A tyrosine sits in a short loop between two strands of the DUF1108 family protein from Staphylococcus aureus, offering both an aromatic ring and a hydroxyl group to any would-be partner. This protein is our target, and the binder is an antibody Fv made of VH and VL chains.

Target: MLIETIATGSSGFNVDGFDFQLRVKKRAYSVEIVVLDHEGNSIDGLLVSDENDLYTALDILKQSIYEWIENNTDEQDRLINLVMKW

Starting design: VH: EVQLVESGAEVKKPGSSVKVSCKASGGSLTDLGVTWVRQAPGQGLEWVGGFTFIDGTVNYAQKFQGRVTITADESTSTAYMELTSLTSEDTAVYYCARTESFGSSFFDPWGQGTLVTVSS VL: DIQLTQSPSSLSASVGDRVTITCQASQDIGTGLNWYQQKPGKAPNLLIYDAKIRYTGVPSRFRGSGSGTDFTFTISSLQPEDIATYYCQQYYSIPPTFGQGTRLEIK

The predicted pose of the binder on its target:
Amino acid sequence: MLIETIATGSSGFNVDGFDFQLRVKKRAYSVEIVVLDHEGNSIDGLLVSDENDLYTALDILKQSIYEWIENNTDEQDRLINLVMKW
Amino acid sequence: EVQLVESGAEVKKPGSSVKVSCKASGGSLTDLGVTWVRQAPGQGLEWVGGFTFIDGTVNYAQKFQGRVTITADESTSTAYMELTSLTSEDTAVYYCARTESFGSSFFDPWGQGTLVTVSS
Amino acid sequence: DIQLTQSPSSLSASVGDRVTITCQASQDIGTGLNWYQQKPGKAPNLLIYDAKIRYTGVPSRFRGSGSGTDFTFTISSLQPEDIATYYCQQYYSIPPTFGQGTRLEIK
């Protein structure tokens, strides 16, 4: 029995027109949450001690996503994506 | 929230033995492991050995093989580390820490540490 | 056994500085490396798991990176409460081993 990892899952999502992946590994007493860019590179990650703190952890990681967009995407593309949401 | 509480400081003579306890509070150790790490004064961290409850596996650092015995009592959520044939080089703070596995995990939380002083 | 070598052994920096500590493994350990903070008189605390994953409650100014043999731990803007000794620890194989530590002081 693997006590360190019980389940692993991933899901794609979009923020401001840019694609990301959330990778989750459930362990016996903790949850790993990693945000990946569209190429599979890690942007940020948290090890959370309680599944009830998962939403708080996602809010923290959301700030890292916005910082990544600011630093790694073209300003023109950001503006186009924003307008396309209207 | 699990906390690990260790037994009190000990002063020992060379050649004797010491047994340090590590009790979990606010939780259980029944599906976890416990590791022991020591730190000599002003020095770094050195792994001593560890025990996993789920399969009863015990691993010791080669340096301590034959002198250390790590055991656990699941009913009291208490782990023990006994070190024999003590010398002054064994003077250190001995920490216990929770682990899920030795080859795929991290150590958290840690006990407060037990100072063992070996002097003639 | 896998040897971990930290650099520097000690350093002094000012509040607000970017601090970088490295850890070099004697063999490829993938991402199997953790970082701990130890304040004087206290047990170590886990900061970074698996090279890059921050433990819950660890401020975002603490970051880890690297894989293979070369790992980096960074504090982006040093705070007064960050005075501590920092240790890397590999969990790739038994026995787990620690770096020798890096003592960080504030100027």

All structures and binding effects here are computed, not measured in a laboratory. Numbering is sequential along each chain, with no antibody scheme. Binder residues carry a VH or VL label, and the rest belong to the target. Each variant builds on the current lead, initially the starting design, which cannot be placed on the target with confidence.

Which better describes the VL Y49R, VL I53S variant: a stronger binder than the starting design, or a weaker one?

Prediction: A weaker one. A framework aromatic becomes positively charged, and a greasy CDR-L2 side chain becomes small and polar. Neither design has a reliable pose, so contacts cannot explain the decline.

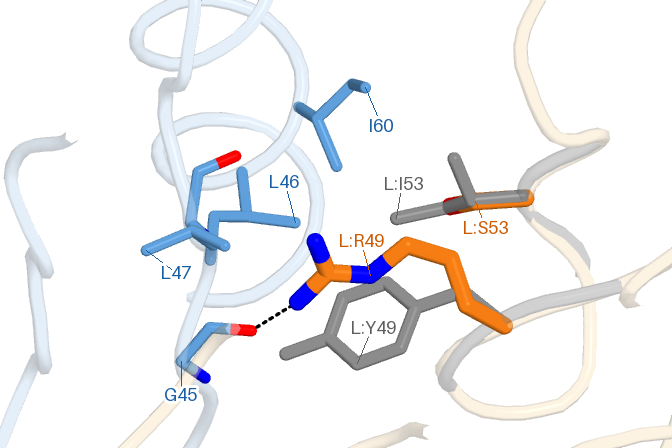
VL Y49R and VL I53S near target L46, L47 and I60, with the old binder laid onto the new pose, old side chains gray, new ones orange and target residues blue. Throughout, dashed lines are the polar contacts of just the one model drawn; the discussion ignores those that don't recur across predictions.

Is complex formation favored or disfavored by VH S104G with VL Y55M?

Prediction: Neither; it is about the same. CDR-H3 loses a hydroxyl and CDR-L2 trades a ring for a flexible, nonpolar chain. The pose remains uncertain, and the starting design stays.

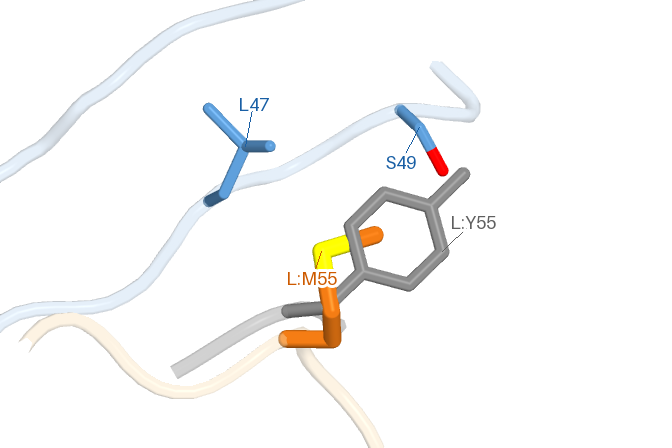
VL Y55M beside target L47 and S49.

True or false: VH E100W with VH S101G changes binding very little.

Prediction: False; binding deteriorates. CDR-H3 exchanges an acid for a bulky ring and gains a flexible glycine next door. Without a trustworthy pose, the cause stays open.

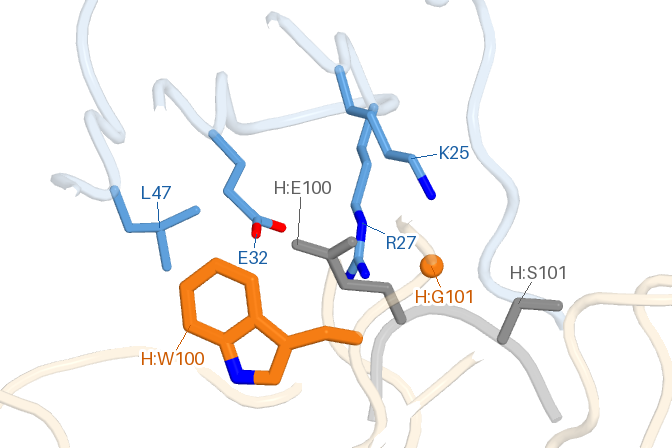
VH E100W and VH S101G near target K25, R27 and E32, with the old binder laid onto the new pose.

Does VL I53N with VL R54K make a stronger binder or a weaker one?

Prediction: A weaker one. Lysine keeps the positive charge in CDR-L2, while asparagine makes a hydrophobic position polar. Both variants that make VL I53 polar have now lost ground, though neither isolates it or docks convincingly.

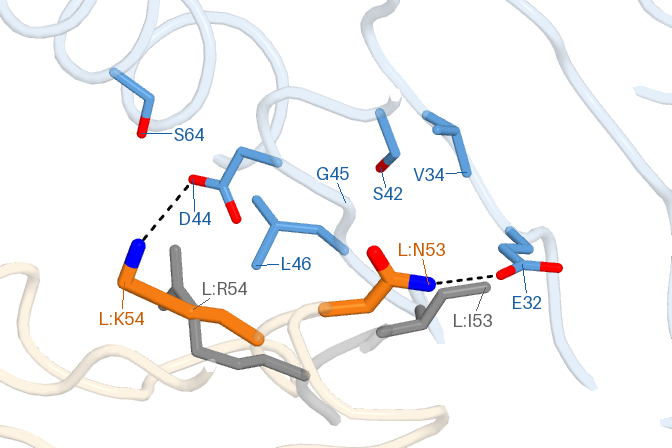
VL I53N and VL R54K near target E32, D44, G45 and L46.

Do VH L32W and VH F102Y favor or disfavor complex formation?

Prediction: They favor it, and this variant becomes the current lead. A credible pose emerges, with VH W32 in CDR-H1 resting against the target's loop tyrosine, Y29. VH Y102 in CDR-H3 makes no lasting contact. The broad tryptophan ring plausibly gives Y29 a better surface than leucine can, although the two mutations are not tested apart.

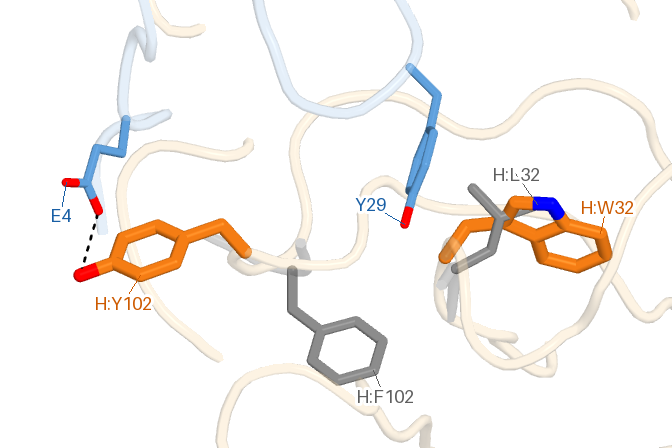
VH L32W and VH F102Y with target E4 and Y29, the old binder laid onto the new pose.

True or false: compared with the current lead, VH D108E with VL Y49F makes little difference to binding.

Prediction: False; binding improves, and both mutations carry forward. Losing its hydroxyl costs VL position 49 a hydrogen bond to target R27, but the ring still lies against R27 and L47 and now meets E32 too. In CDR-H3, the longer VH E108 just reaches Y29, where aspartate had no steady contact, while VH F106 loses touch with S30. Better ring packing may outweigh these losses.

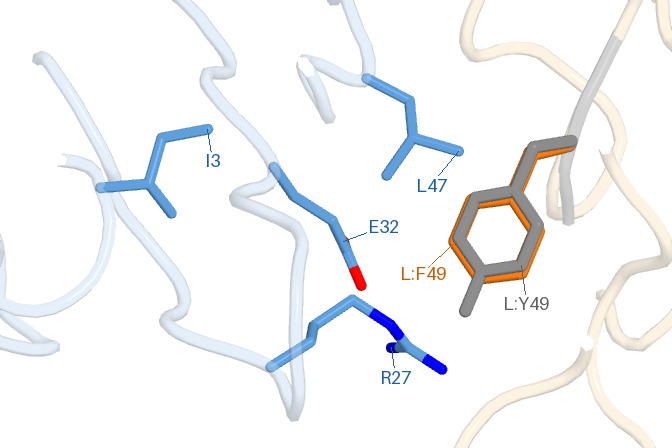
VL Y49F among target R27, E32 and L47.

Which describes the VH Y102W, VL I53V variant: stronger than the current lead, or weaker?

Prediction: Much weaker. VH W102 only grazes target L2, and the shorter VL V53 keeps E32, G45, L46 and L47 but loses V34. Elsewhere, VL F49 parts from E32, and VH E100 gives up its R27 salt bridge and A28 contact while gaining a hydrogen bond to the Y29 backbone. The damage may come from this wider rearrangement.

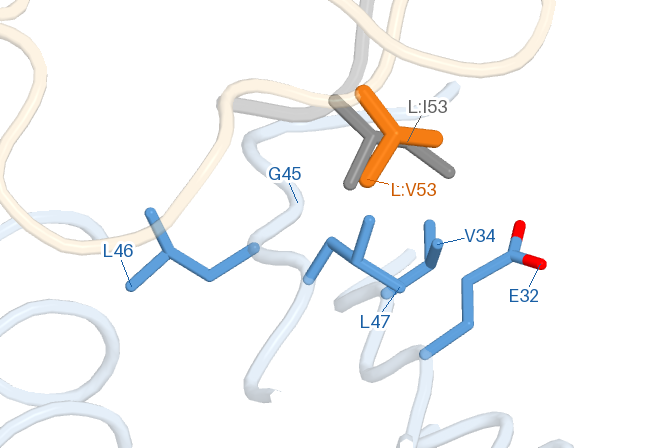
VL I53V against target E32, V34 and G45 through L47.

Is complex formation favored or disfavored by VH V58A with VL Y55L?

Prediction: Favored, and both join the current lead. VH position 58, in CDR-H2, has no steady contact before or after. VL L55 stays against target L47 but gives up the tyrosine's packing and hydrogen bond with S49. Now VH R98 bonds to the S49 backbone, VH E108 also bonds to S49, and VL T56 meets A57. The smaller leucine may leave room for these neighbors to settle in.

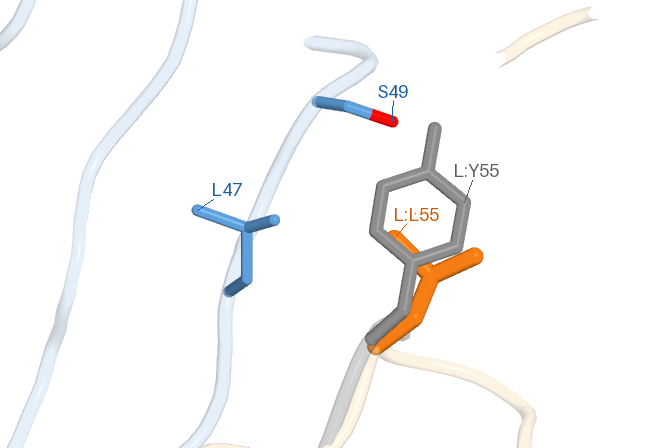
VL Y55L beside target L47 and S49.

True or false: VL L55W with VL I94P leaves binding nearly unchanged.

Prediction: False; binding deteriorates sharply. Tryptophan touches both L47 and S49 on the target, and its CDR-L2 neighbors gain packing, but VH R98 and VH E108 lose their hydrogen bonds to S49. This fits the idea that a large ring here crowds out better partners. VL position 94, in CDR-L3, has no lasting contact either way, though proline could act indirectly.

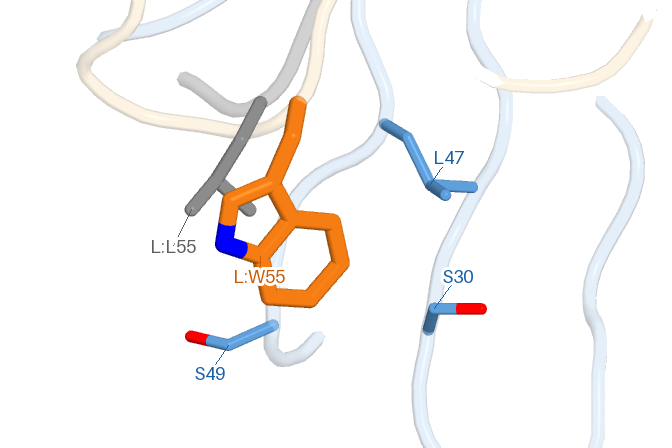
VL L55W near target S30, L47 and S49.

Is the VH E100Y, VL I53S variant a stronger binder than the current lead, or a weaker one?

Prediction: A far weaker one, with no dependable pose. In the current lead, VH E100 lies against target R27 and Y29, forms a salt bridge with R27 and hydrogen-bonds to S30, while VL I53 covers E32, L46 and L47. Removing the charge and the hydrophobic side chain together probably undermines both chains' hold.

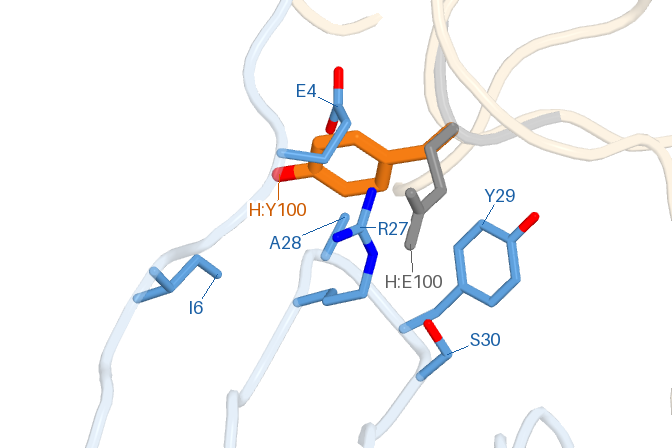
VH E100Y near target R27, Y29 and S30, with the variant laid onto the earlier design's pose.

Do VH S101N and VL L55I favor or disfavor the complex?

Prediction: They disfavor it. VH position 101 merely shifts from brushing target L2 and E4 to brushing I3. VL I55 still meets L47, yet VH R98 loses its bond to the S49 backbone. Isoleucine branches closer to the main chain than leucine does, so shape may matter here as well as size.

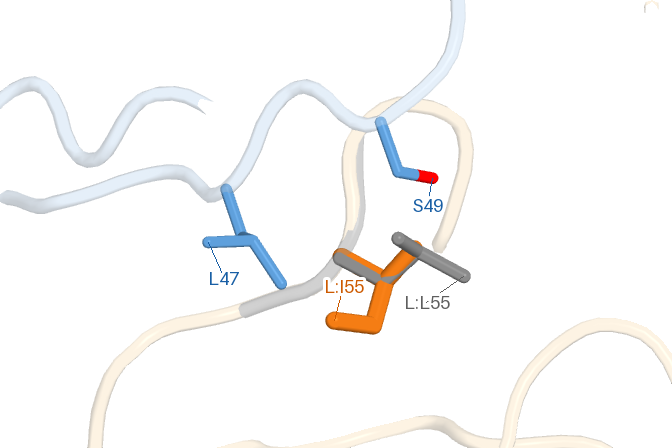
VL L55I beside target L47 and S49.

True or false: VH R98Y with VH E108Q changes binding very little.

Prediction: False; binding falls steeply. Neither new CDR-H3 residue holds a steady contact, so the hydrogen bonds to target S49 disappear, along with the arginine's packing against Y29. VH D31 picks up Y29, but VH F106 loses it, and VH E100 loses its packing against R27. The original pair appears to help seat the whole loop.

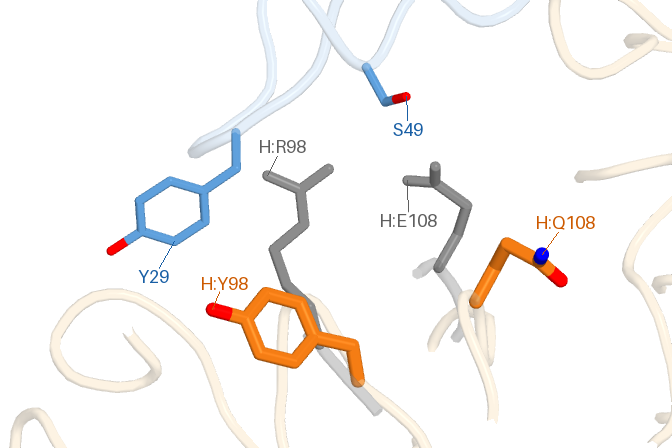
VH R98Y and VH E108Q with target Y29 and S49.

Does VH W32V with VH E100L give a stronger binder or a weaker one?

Prediction: A much weaker one. Valine still touches target Y29, and leucine still touches R27 and Y29. But leucine can make neither the salt bridge to R27 nor the hydrogen bond to S30, and valine offers less surface than tryptophan. Touching the same residues seems insufficient without matching chemistry.

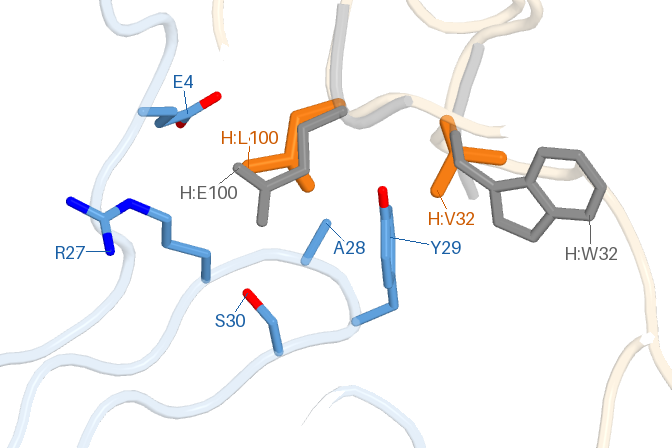
VH E100L and VH W32V around target R27, Y29 and S30.

Is complex formation favored or disfavored by VH S105D with VL T56H?

Prediction: Disfavored. In CDR-H3, VH D105 turns a glancing contact with target R27 into a salt bridge. In CDR-L2, VL H56 keeps the backbone pairing with L47 and adds packing against target V48 and T56, but loses threonine's side-chain bond to the L47 backbone. VH R98 also trades its S49 backbone bond for one to Y29. Those bonds to the target's backbone may be worth more than the gains.

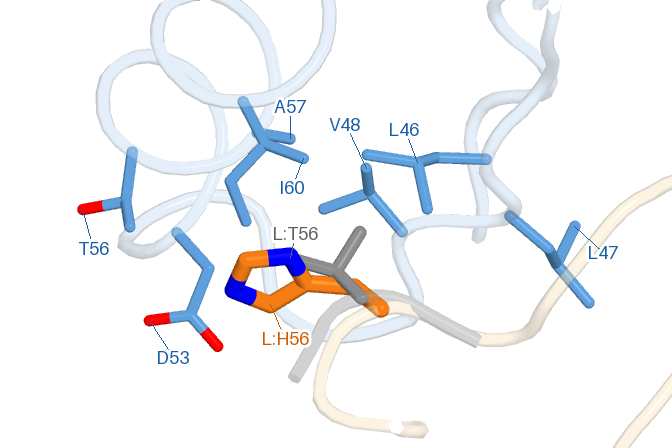
VL T56H among target L47, V48, D53, T56 and A57.

True or false: VH S105L with VL F49L has little effect on binding.

Prediction: False; binding weakens. VH L105 finds target L2, but VL L49 retains only L47, losing R27 and E32. VH E100 exchanges its R27 salt bridge for hydrogen bonds to the backbone of A28 through S30. The phenylalanine ring may help hold R27 where the glutamate can reach it.

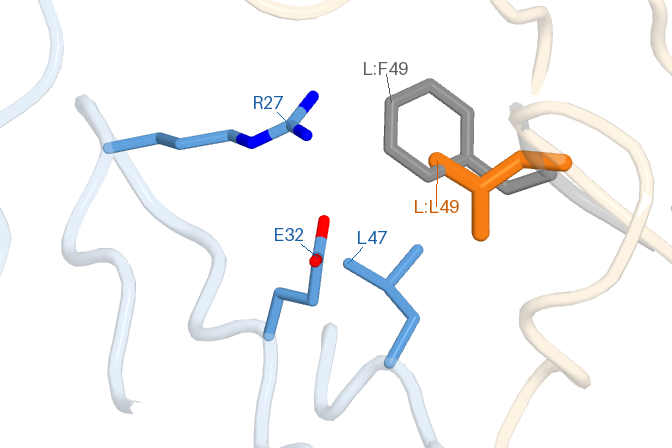
VL F49L with target R27, E32 and L47.

Which better describes the VH R98Y, VH S105N variant: stronger than the current lead, or weaker?

Prediction: Far weaker. VH Y98 only skims target Y29 and makes no bond to S49, while VH N105 just brushes I3 and R27. Both VH E100 and VH F106 lose packing against Y29. A second large drop with VH R98Y, beside a different partner, points toward the arginine as important.

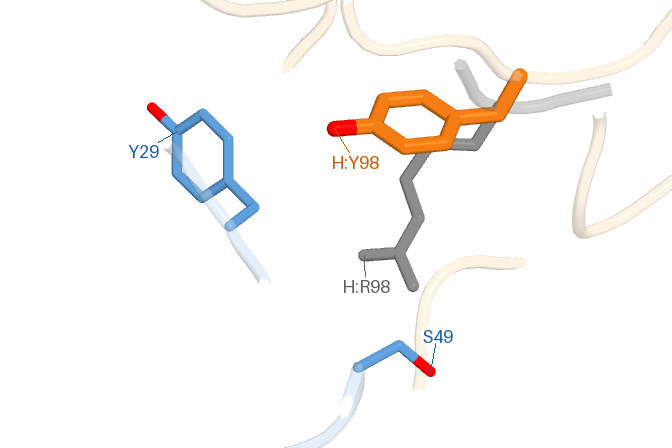
VH R98Y near target Y29 and S49.

Do VH F106Y and VL F49Y favor or disfavor complex formation?

Prediction: They disfavor it. Each added hydroxyl finds a hydrogen bond: VH Y106 in CDR-H3 to target S30, replacing packing there, and VL Y49 to R27. The contacts alone do not explain the decline. One possibility is that these bonds fail to repay the cost of stripping water from the hydroxyls, consistent with the earlier gain that included VL Y49F.

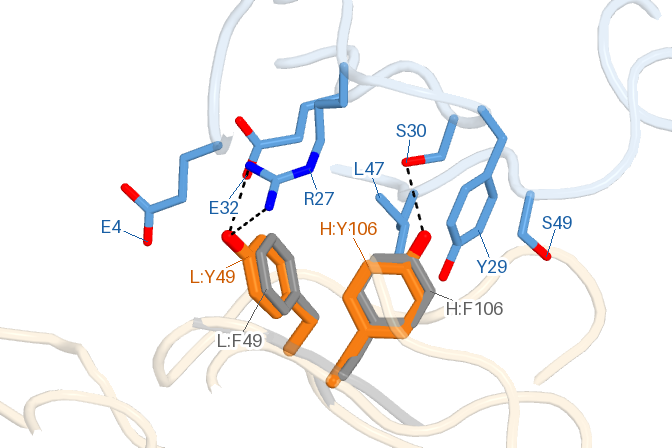
VH F106Y and VL F49Y among target R27, Y29, S30 and L47.

True or false: VH T99M with VH E100W hardly alters binding.

Prediction: False; binding deteriorates greatly, and the binder can no longer be placed reliably. VH T99 only grazes target Y29 in the current lead, so the likelier cause is losing the bonds from VH E100 to R27 and S30, though extra bulk in CDR-H3 may contribute.

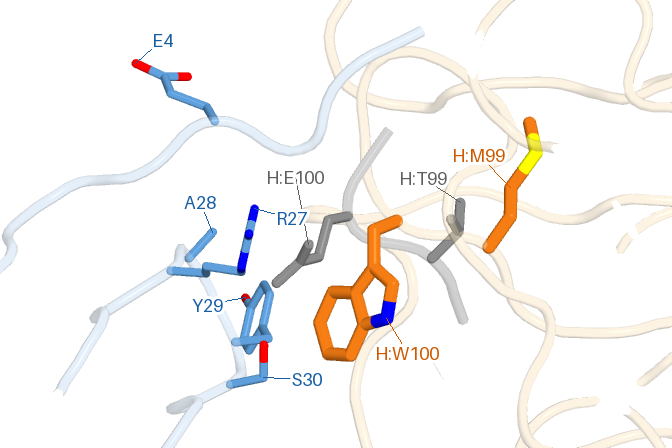
VH E100W and VH T99M near target R27, Y29 and S30.

The best design overall is the lead established by VH V58A and VL Y55L, which also carries VH L32W, VH F102Y, VH D108E and VL Y49F. It is predicted to bind far better than the start, with moderate confidence in its modelled interface.

Final design: VH: EVQLVESGAEVKKPGSSVKVSCKASGGSLTDWGVTWVRQAPGQGLEWVGGFTFIDGTANYAQKFQGRVTITADESTSTAYMELTSLTSEDTAVYYCARTESYGSSFFEPWGQGTLVTVSS VL: DIQLTQSPSSLSASVGDRVTITCQASQDIGTGLNWYQQKPGKAPNLLIFDAKIRLTGVPSRFRGSGSGTDFTFTISSLQPEDIATYYCQQYYSIPPTFGQGTRLEIK

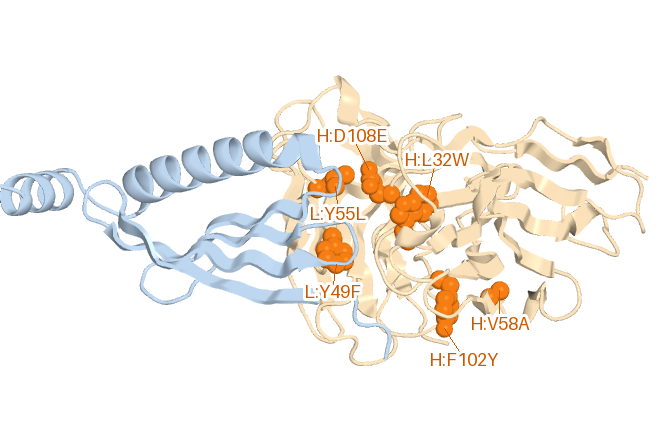
The whole final complex, with the target pale blue, the binder pale orange and side chains that differ from the start as orange spheres.

So what does this target want? Mutations come in pairs throughout, so each single-position preference is an inference. Around target Y29, the predictions favor a large aromatic at VH 32, arginine at VH 98 and phenylalanine at VH 106. They favor glutamate at VH 100 to engage R27 and S30, since every variant replacing it fares worse. Target S49 is best served by hydrogen bonds from VH R98 and VH E108.

Around target L47, the predictions favor well-fitted hydrophobic side chains: phenylalanine at VL 49, isoleucine at VL 53 and leucine at VL 55. VL R54 and VL T56 pair with that strand's backbone, helped by the threonine hydroxyl. VL R54 and VL R63 also form salt bridges with D44, though their worth is not isolated.

The predictions argue against polar or shortened residues at VL 53, large rings at VL 55, and hydroxyls on the rings at VL 49 and VH 106. Above all, they discourage gaining new contacts at the expense of the VH E100 salt bridge to R27 or the hydrogen bonds to S49.